We start with a nanobody of 118 residues, sitting against a mostly helical surface of an ECF-subfamily RNA polymerase sigma-24 subunit from Micromonosporaceae.

Here is the target: MSDRDAAFADYFAARSDAMRGTAYLLCGDWHRAEDLVQSAFVKLYLVWNRVSRHEVLDNYVRQILIRTFLDERRRGWWRRERVGGDNVEPAAPSDSPETRLVLLRALASVAPRQRAVLVLRYWEDLSIEDVAALLDCSPGTVKSQAARGLDTLRGLLATTHSGIEMGK

And here is the starting binder: QVQLVESGGGLVQAGGSLRLSCVVSGSSFSTAFLGWYRQAPGKQRELVAAIFSGRFTDYVDSVKGRFTISKDNAKKTVYLQMNSLKPEDTADYFCNLLDTDDGVTDVWGQGTQVTVSS

Predicted structure:
């Protein structure tokens, strides 16, 4: 294994689980999240020698991840699977997994670009300025997209689970 | 078609300053990964500085604190401000654009010579 390939394998081993978590929140489906991560890391490998420093590396992977996700949603791939009202399955009776599924379903109902903002801001804990840079928009747009996404999320969670443990 | 045109090279005395420019046409500039590379005679081309999204920068150790990469999205131009120049900075300097949005686009400019005299 070349030194280049070994360094890439080390980065993949160190970071792929975190990036899968991010992809799962975007996609709502583990299989699609794995495909997204694999696609992003294939792109990273093609350009590895130009982005190998850690300070830049995570954010470049995040950009590939987010742009690939948004391109898939723009092309209409996901629209037919998430028709509101008609395709809502009854909640399965379960303890902790049901609460997680409710949150994932609510997040999936947030518009894709607003969802990306929420995930980058609050799951990845990135600054407004970093998110604006990754999405190629203004900090004001990040703030407004986050506000709209949060309003949607609060409305869906309030109607589904009054009094659940939302402080976690 | 994507094209990159470098300018701003020349002869400068050690300790001096120079600003390189690279004008990009035919691409989605604002989200591309942009970089400056250099190649001294008999050596391989090496990274000098890189920037993406106008915020995330990377520098080779030998130029940290002396060189600054920046970009202007309105002019589709990436800059390399080179301060405190040393004779070992003498090289051909190349601009590179790398974009993975729709396949891989990896384009190089023609280069601009920087010569630092003692």
């Amino acid at each position: 294994m070349s030194d280049r390939d070994a360094a890439f394998a080390d980065y993949f081993a160190a970071r792929s689980d975190a990036m899968r978590g991010t992809a799962y929140l975007l996609c709502g489906d583990w299989h699609r999240a794995e495909d997204l991560v694999q696609s992003a890391f294939v792109k990273l490998y093609l350009v590895w020698n130009r982005v190998s420093r850690h300070e830049v590396l995570d954010n470049y992977v995040r950009q590939i991840l987010i742009r690939t996700f948004l391109d898939e949603r723009r092309r209409g791939w996901w629209r037919r699977e998430r028709v509101g009202g008609d395709n809502v399955e009854p909640a399965a009776p379960s303890d902790s997994p049901e609460t997680r599924l409710v949150l994932l379903r609510a997040l999936a109902s947030v518009a894709p670009r607003q969802r990306a903002v929420l995930v980058l801001r609050y799951w990845e804990d990135l600054s407004i300025e970093d998110v604006a840079a990754l999405l190629d928009c203004s900090p004001g747009t990040v703030k407004s997209q986050a506000a709209r996404g949060l309003d949607t999320l609060r409305g869906l969670l309030a109607t589904t689970h009054s009094g659940i443990e939302m402080g976690k | 078609q994507v094209q990159l045109v470098e300018s701003g090279g020349g002869l400068v005395q050690a300790g001096g300053s120079l600003r390189l420019s690279c004008v990009v046409s035919g691409s989605s500039f604002s989200t591309a990964f942009l970089g400056w590379y250099r190649q001294a005679p008999g050596k391989q081309r090496e990274l000098v500085a890189a920037i993406f999204s106008g915020r995330f920068t990377d520098y080779v150790d030998s130029v940290k604190g002396r060189f600054t990469i920046s970009k202007d999205n309105a002019k589709k131009t990436v800059y390399l401000q080179m301060n405190s120049l040393k004779p070992e900075d003498t090289a051909d300097y190349f601009c590179n654009l790398l974009d993975t949005d729709d396949g891989v686009t990896d384009v190089w400019g023609q280069g601009t010579q920087v010569t630092v005299s003692s």

Every structure and binding effect here is computed; none is measured. Numbering runs sequentially along each chain, with no antibody scheme, and I always identify target residues as such.

In CDR2, F52 and F56 lie against target N59 and L134, while R55 pairs with target D130. In CDR1, F33 rests on target V51 and Y60. From CDR3, D101 and D106 form salt bridges with target R67 and R50.

We first change the binder by T57D and T100D, and the prediction is no net effect. D57, in CDR2, gains a salt bridge and a backbone hydrogen bond to target R53. D100, in CDR3, leaves target K43 to pair with target R67, against which D101 stops packing. Gains and losses may cancel, and the start remains our working design.

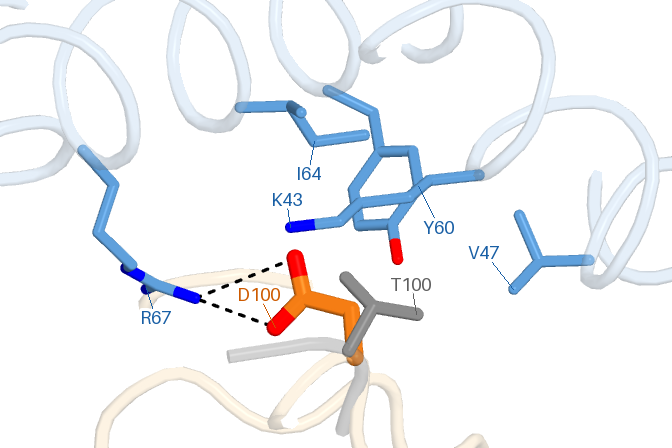
T100D near target K43 and R67, with the old side chain gray, the new one orange and target residues blue. Throughout, dashed lines are the polar contacts of just the one model drawn; the text goes by what most predictions agree on, which may be fewer bonds.

Were the binder to take on V104Y and D106K in CDR3, we would expect a large loss of binding. V104 only grazes target L46, but D106 pairs with target R50, where a lysine would plausibly be repelled. The variant has no reliable pose in which to check that.

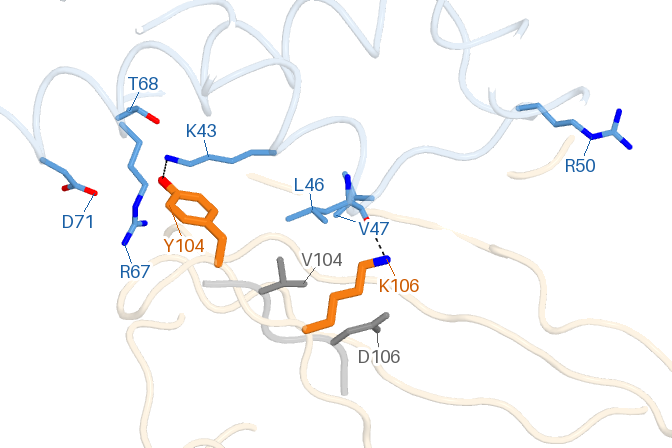
V104Y and D106K beside target L46 and R50.

With F33L and G54R applied, predicted binding is enhanced. L33 keeps target V51 and trades target Y60 for target V47 and R50. Position 54, in CDR2, has no steady contact as glycine; as arginine it pairs with target D136 and hydrogen-bonds to the target backbone at A132 and C137. Either mutation could be responsible, and both enter the working design.

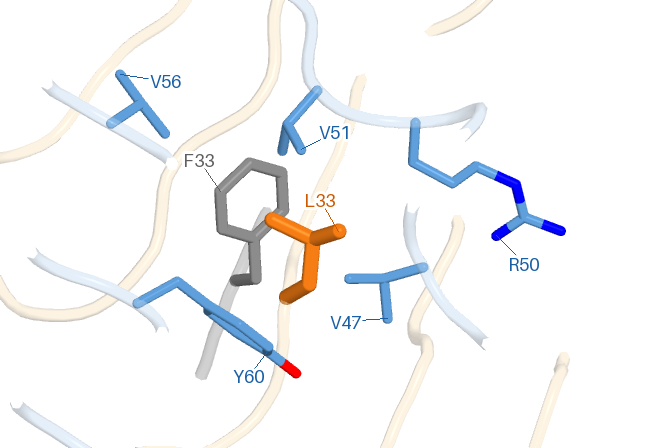
F33L among target V47, R50, V51 and Y60.

Relative to that design, a variant with L33F and S53G is predicted to bind worse. F33 returns to target V51 and Y60, while G53, in CDR2, loses serine's fit against target A133. T57 and D58 also lose hydrogen bonds, so perhaps glycine loosens the loop. We keep neither mutation.

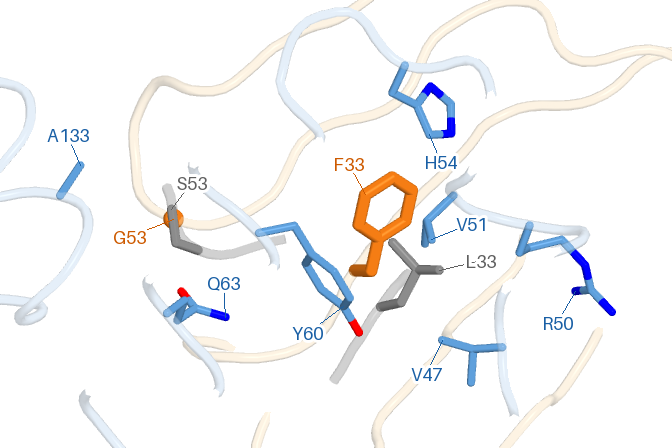
L33F and S53G with target V51, Y60 and A133.

Next come T31F in CDR1 and D58Y in CDR2, and modelled binding is impaired. F31 spreads from target R67 onto target Q63, L135 and D136. Y58 lies against target R53 and H54, but gives up aspartate's hydrogen bonds to target S52 and salt bridge to target R53. Those polar losses may outweigh the added packing.

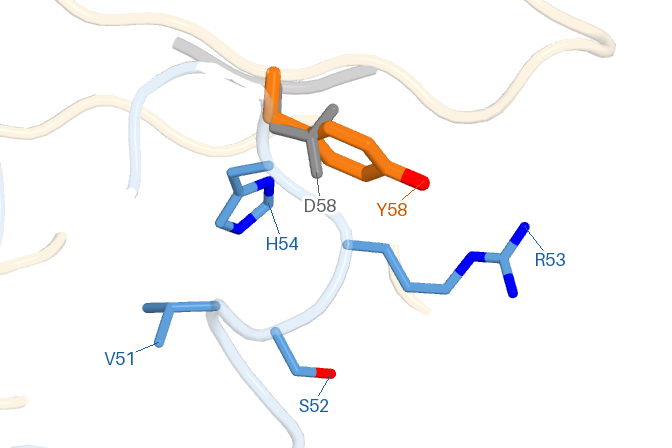
D58Y beside target S52, R53 and H54.

If the binder takes on F52L and S53A, the computed result is an improvement. L52 holds target N59 and Y60 but lets go of target V56 and Q63, and A53 sits on target A133 as serine does. Nearby, F56 gains target E55, although D58 loses its salt bridge. Smaller side chains may let CDR2 settle more comfortably. Both mutations are carried forward.

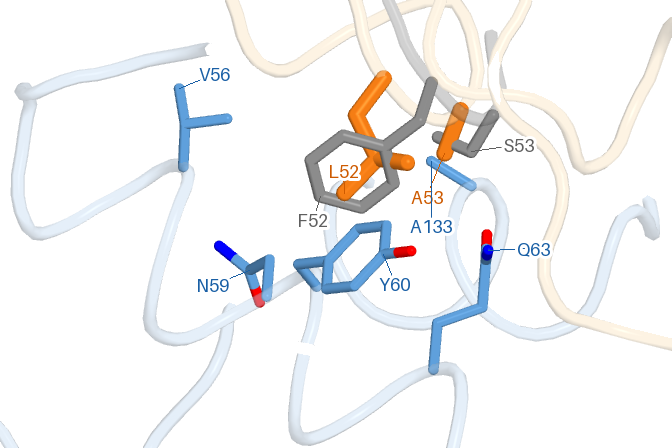
F52L and S53A with target N59, Y60 and A133.

With F56L and D106G, binding is expected to fall sharply. In the working design, F56 spans two target segments, touching target E55, V56 and N59 in one and target D130, A133 and L134 in the other. D106 supplies the salt bridge to target R50. The variant cannot be placed with confidence, and losing either the ring or the charge could explain it.

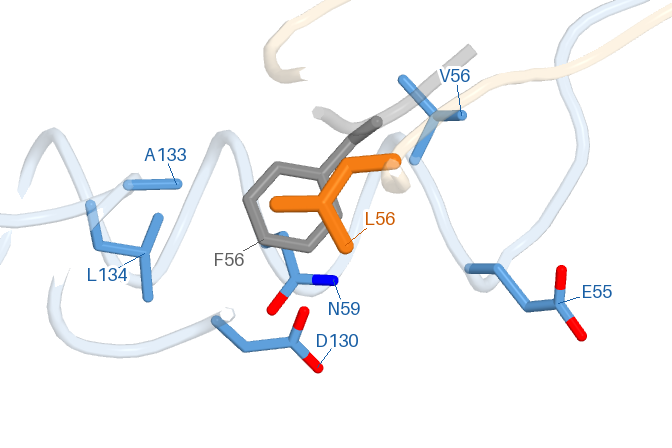
F56L between target V56, N59, A133 and L134.

Compared with the working design, L98F with T100F probably binds the same, going by the prediction. In CDR3, F98 keeps target V47 and exchanges target R50 for target L46 and Y60. F100 replaces hydrogen bonds to target K43 and Y60 with broader packing that reaches target I64 and R67. It looks like an even trade, and we leave it.

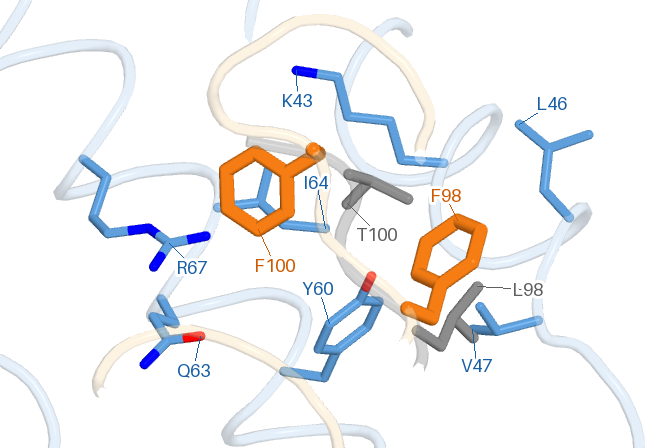
L98F and T100F with target K43, V47, Y60 and I64.

Now the binder is changed by D58Q alone, and what follows is a predicted enhancement. Glutamine retains the packing on target V51 and R53 and the hydrogen bonds to the target backbone at S52 and R53, then adds one to the target's S52 side chain. Its longer reach and its amide, which both donates and accepts, may suit this loop. R54 also engages target A132 and A133. Q58 joins the working design.

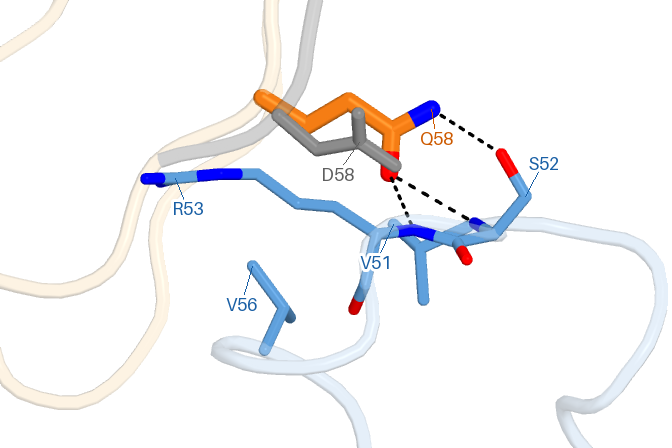
D58Q against target V51, S52 and R53.

Were we to add L33W and L52S, predicted binding would drop steeply. The two leucines cover target V51, N59 and Y60. Tryptophan may crowd this patch while serine leaves it bare, though without a trustworthy pose that is conjecture.

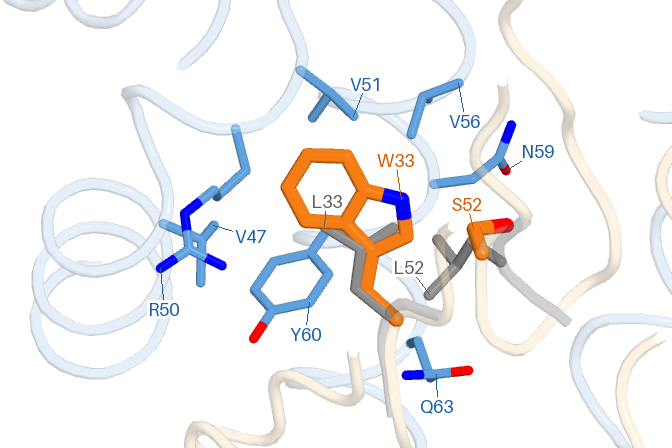
L33W and L52S, laid onto the earlier design's pose, near target V51, N59 and Y60.

With R55Y and T57V in place, computed binding is greatly reduced. Y55 still touches target E129 and A133 but cannot form the salt bridge to target D130. V57 loses a backbone hydrogen bond to target R53, and R54 parts from target D136. This acidic stretch of the target seems to need positive partners.

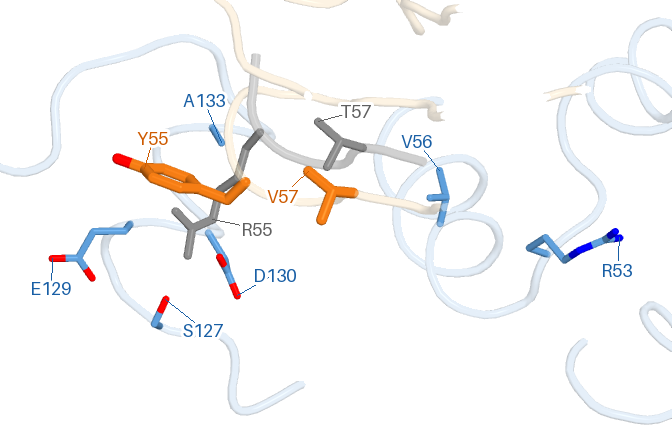
R55Y and T57V with target R53, E129 and D130.

Against the working design, R55F with F56S is predicted to bind far worse. F55 takes over much of F56's surface, including target N59 and L134, and S56 hydrogen-bonds to target N59. But the salt bridges to target D130 and D136 both vanish, which suggests that a relocated ring cannot make up for them.

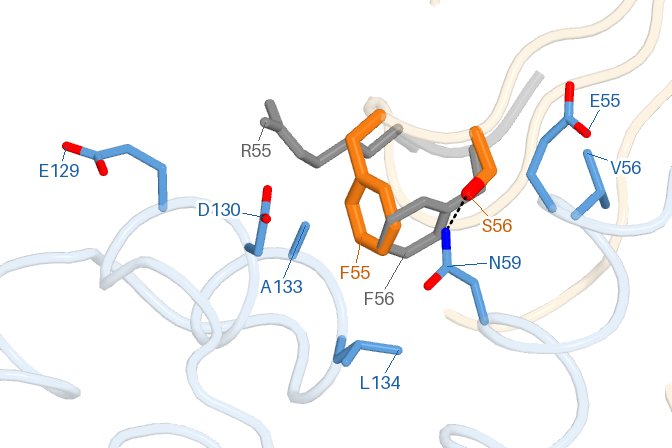
R55F and F56S with target N59, D130 and L134.

We change the binder by S30R and L98I, with no net effect on modelled binding. In CDR1, R30 turns a glancing contact with target D136 into a salt bridge, while I98 rests on target V47 and R50 just as leucine does. The new bridge may add little because R54 already serves that aspartate. The working design stands.

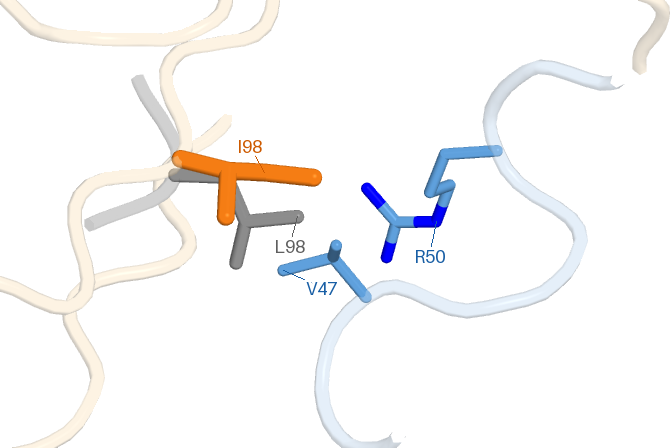
L98I against target V47 and R50.

Should the binder take on R54Y and F56N, the expected result is a large loss. Y54 merely brushes target A133, with none of arginine's polar bonds. N56 contacts target V56 and N59 but no longer reaches target D130, A133 or L134, and R55 loses packing too. CDR2 appears to release much of that segment.

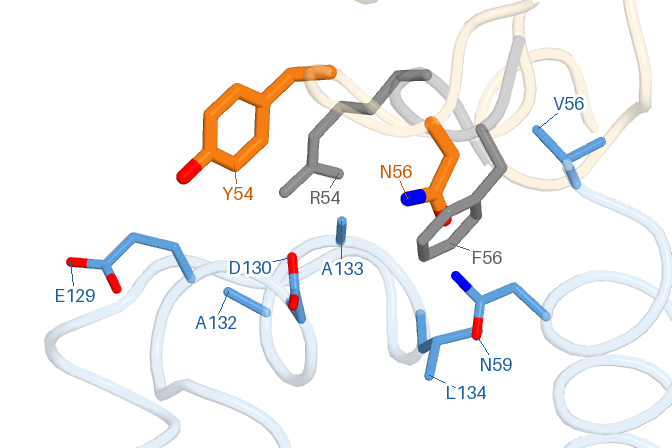
R54Y and F56N near target N59, D130 and A133.

With S28T applied, predicted binding is maintained. Neither side chain makes a lasting target contact from this CDR1 position, which probably explains the indifference, and we keep serine.

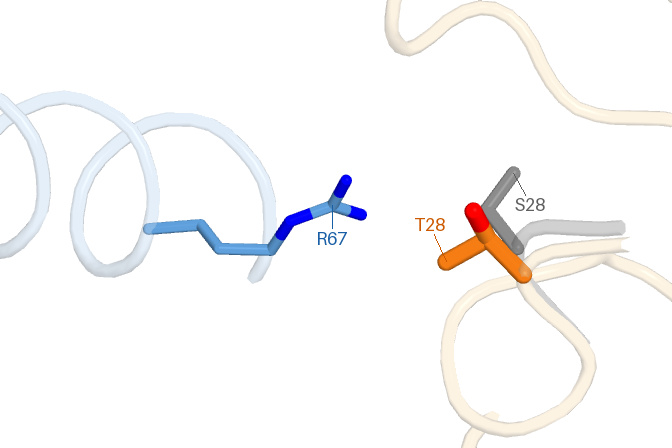
S28T, with target R67 in view.

The best design overall therefore carries F33L, F52L, S53A, G54R and D58Q. It is predicted to bind far better than the start, with a confidently modelled interface.

Here is its sequence: QVQLVESGGGLVQAGGSLRLSCVVSGSSFSTALLGWYRQAPGKQRELVAAILARRFTQYVDSVKGRFTISKDNAKKTVYLQMNSLKPEDTADYFCNLLDTDDGVTDVWGQGTQVTVSS

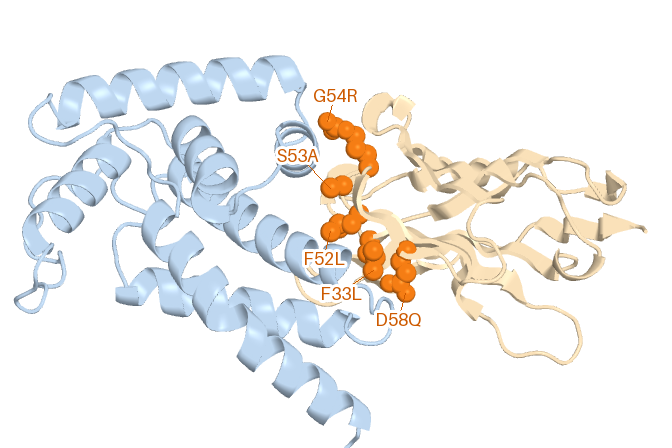
The final complex, with the target pale blue, the binder pale orange and side chains that differ from the start as orange spheres.

So what does this target want? The predictions favor an interface carried by CDR2: arginines at 54 and 55 facing target D136 and D130, a phenylalanine at 56 bridging two target segments, and a glutamine at 58 hydrogen-bonding along target S52 and R53. Around that core they favor leucines at 33 and 52, alanine at 53, and an acidic residue at 106 opposite target R50. Of these preferences, only Q58 is isolated by a single mutation; the rest are inferred from pairs.

Positions 28, 30, 98 and 100 tolerate the substitutions tried. What the predictions advise against is replacing the CDR2 arginines with aromatics, shrinking F56, removing or reversing the charge at 106, and combining a bulky residue at 33 with a small polar one at 52.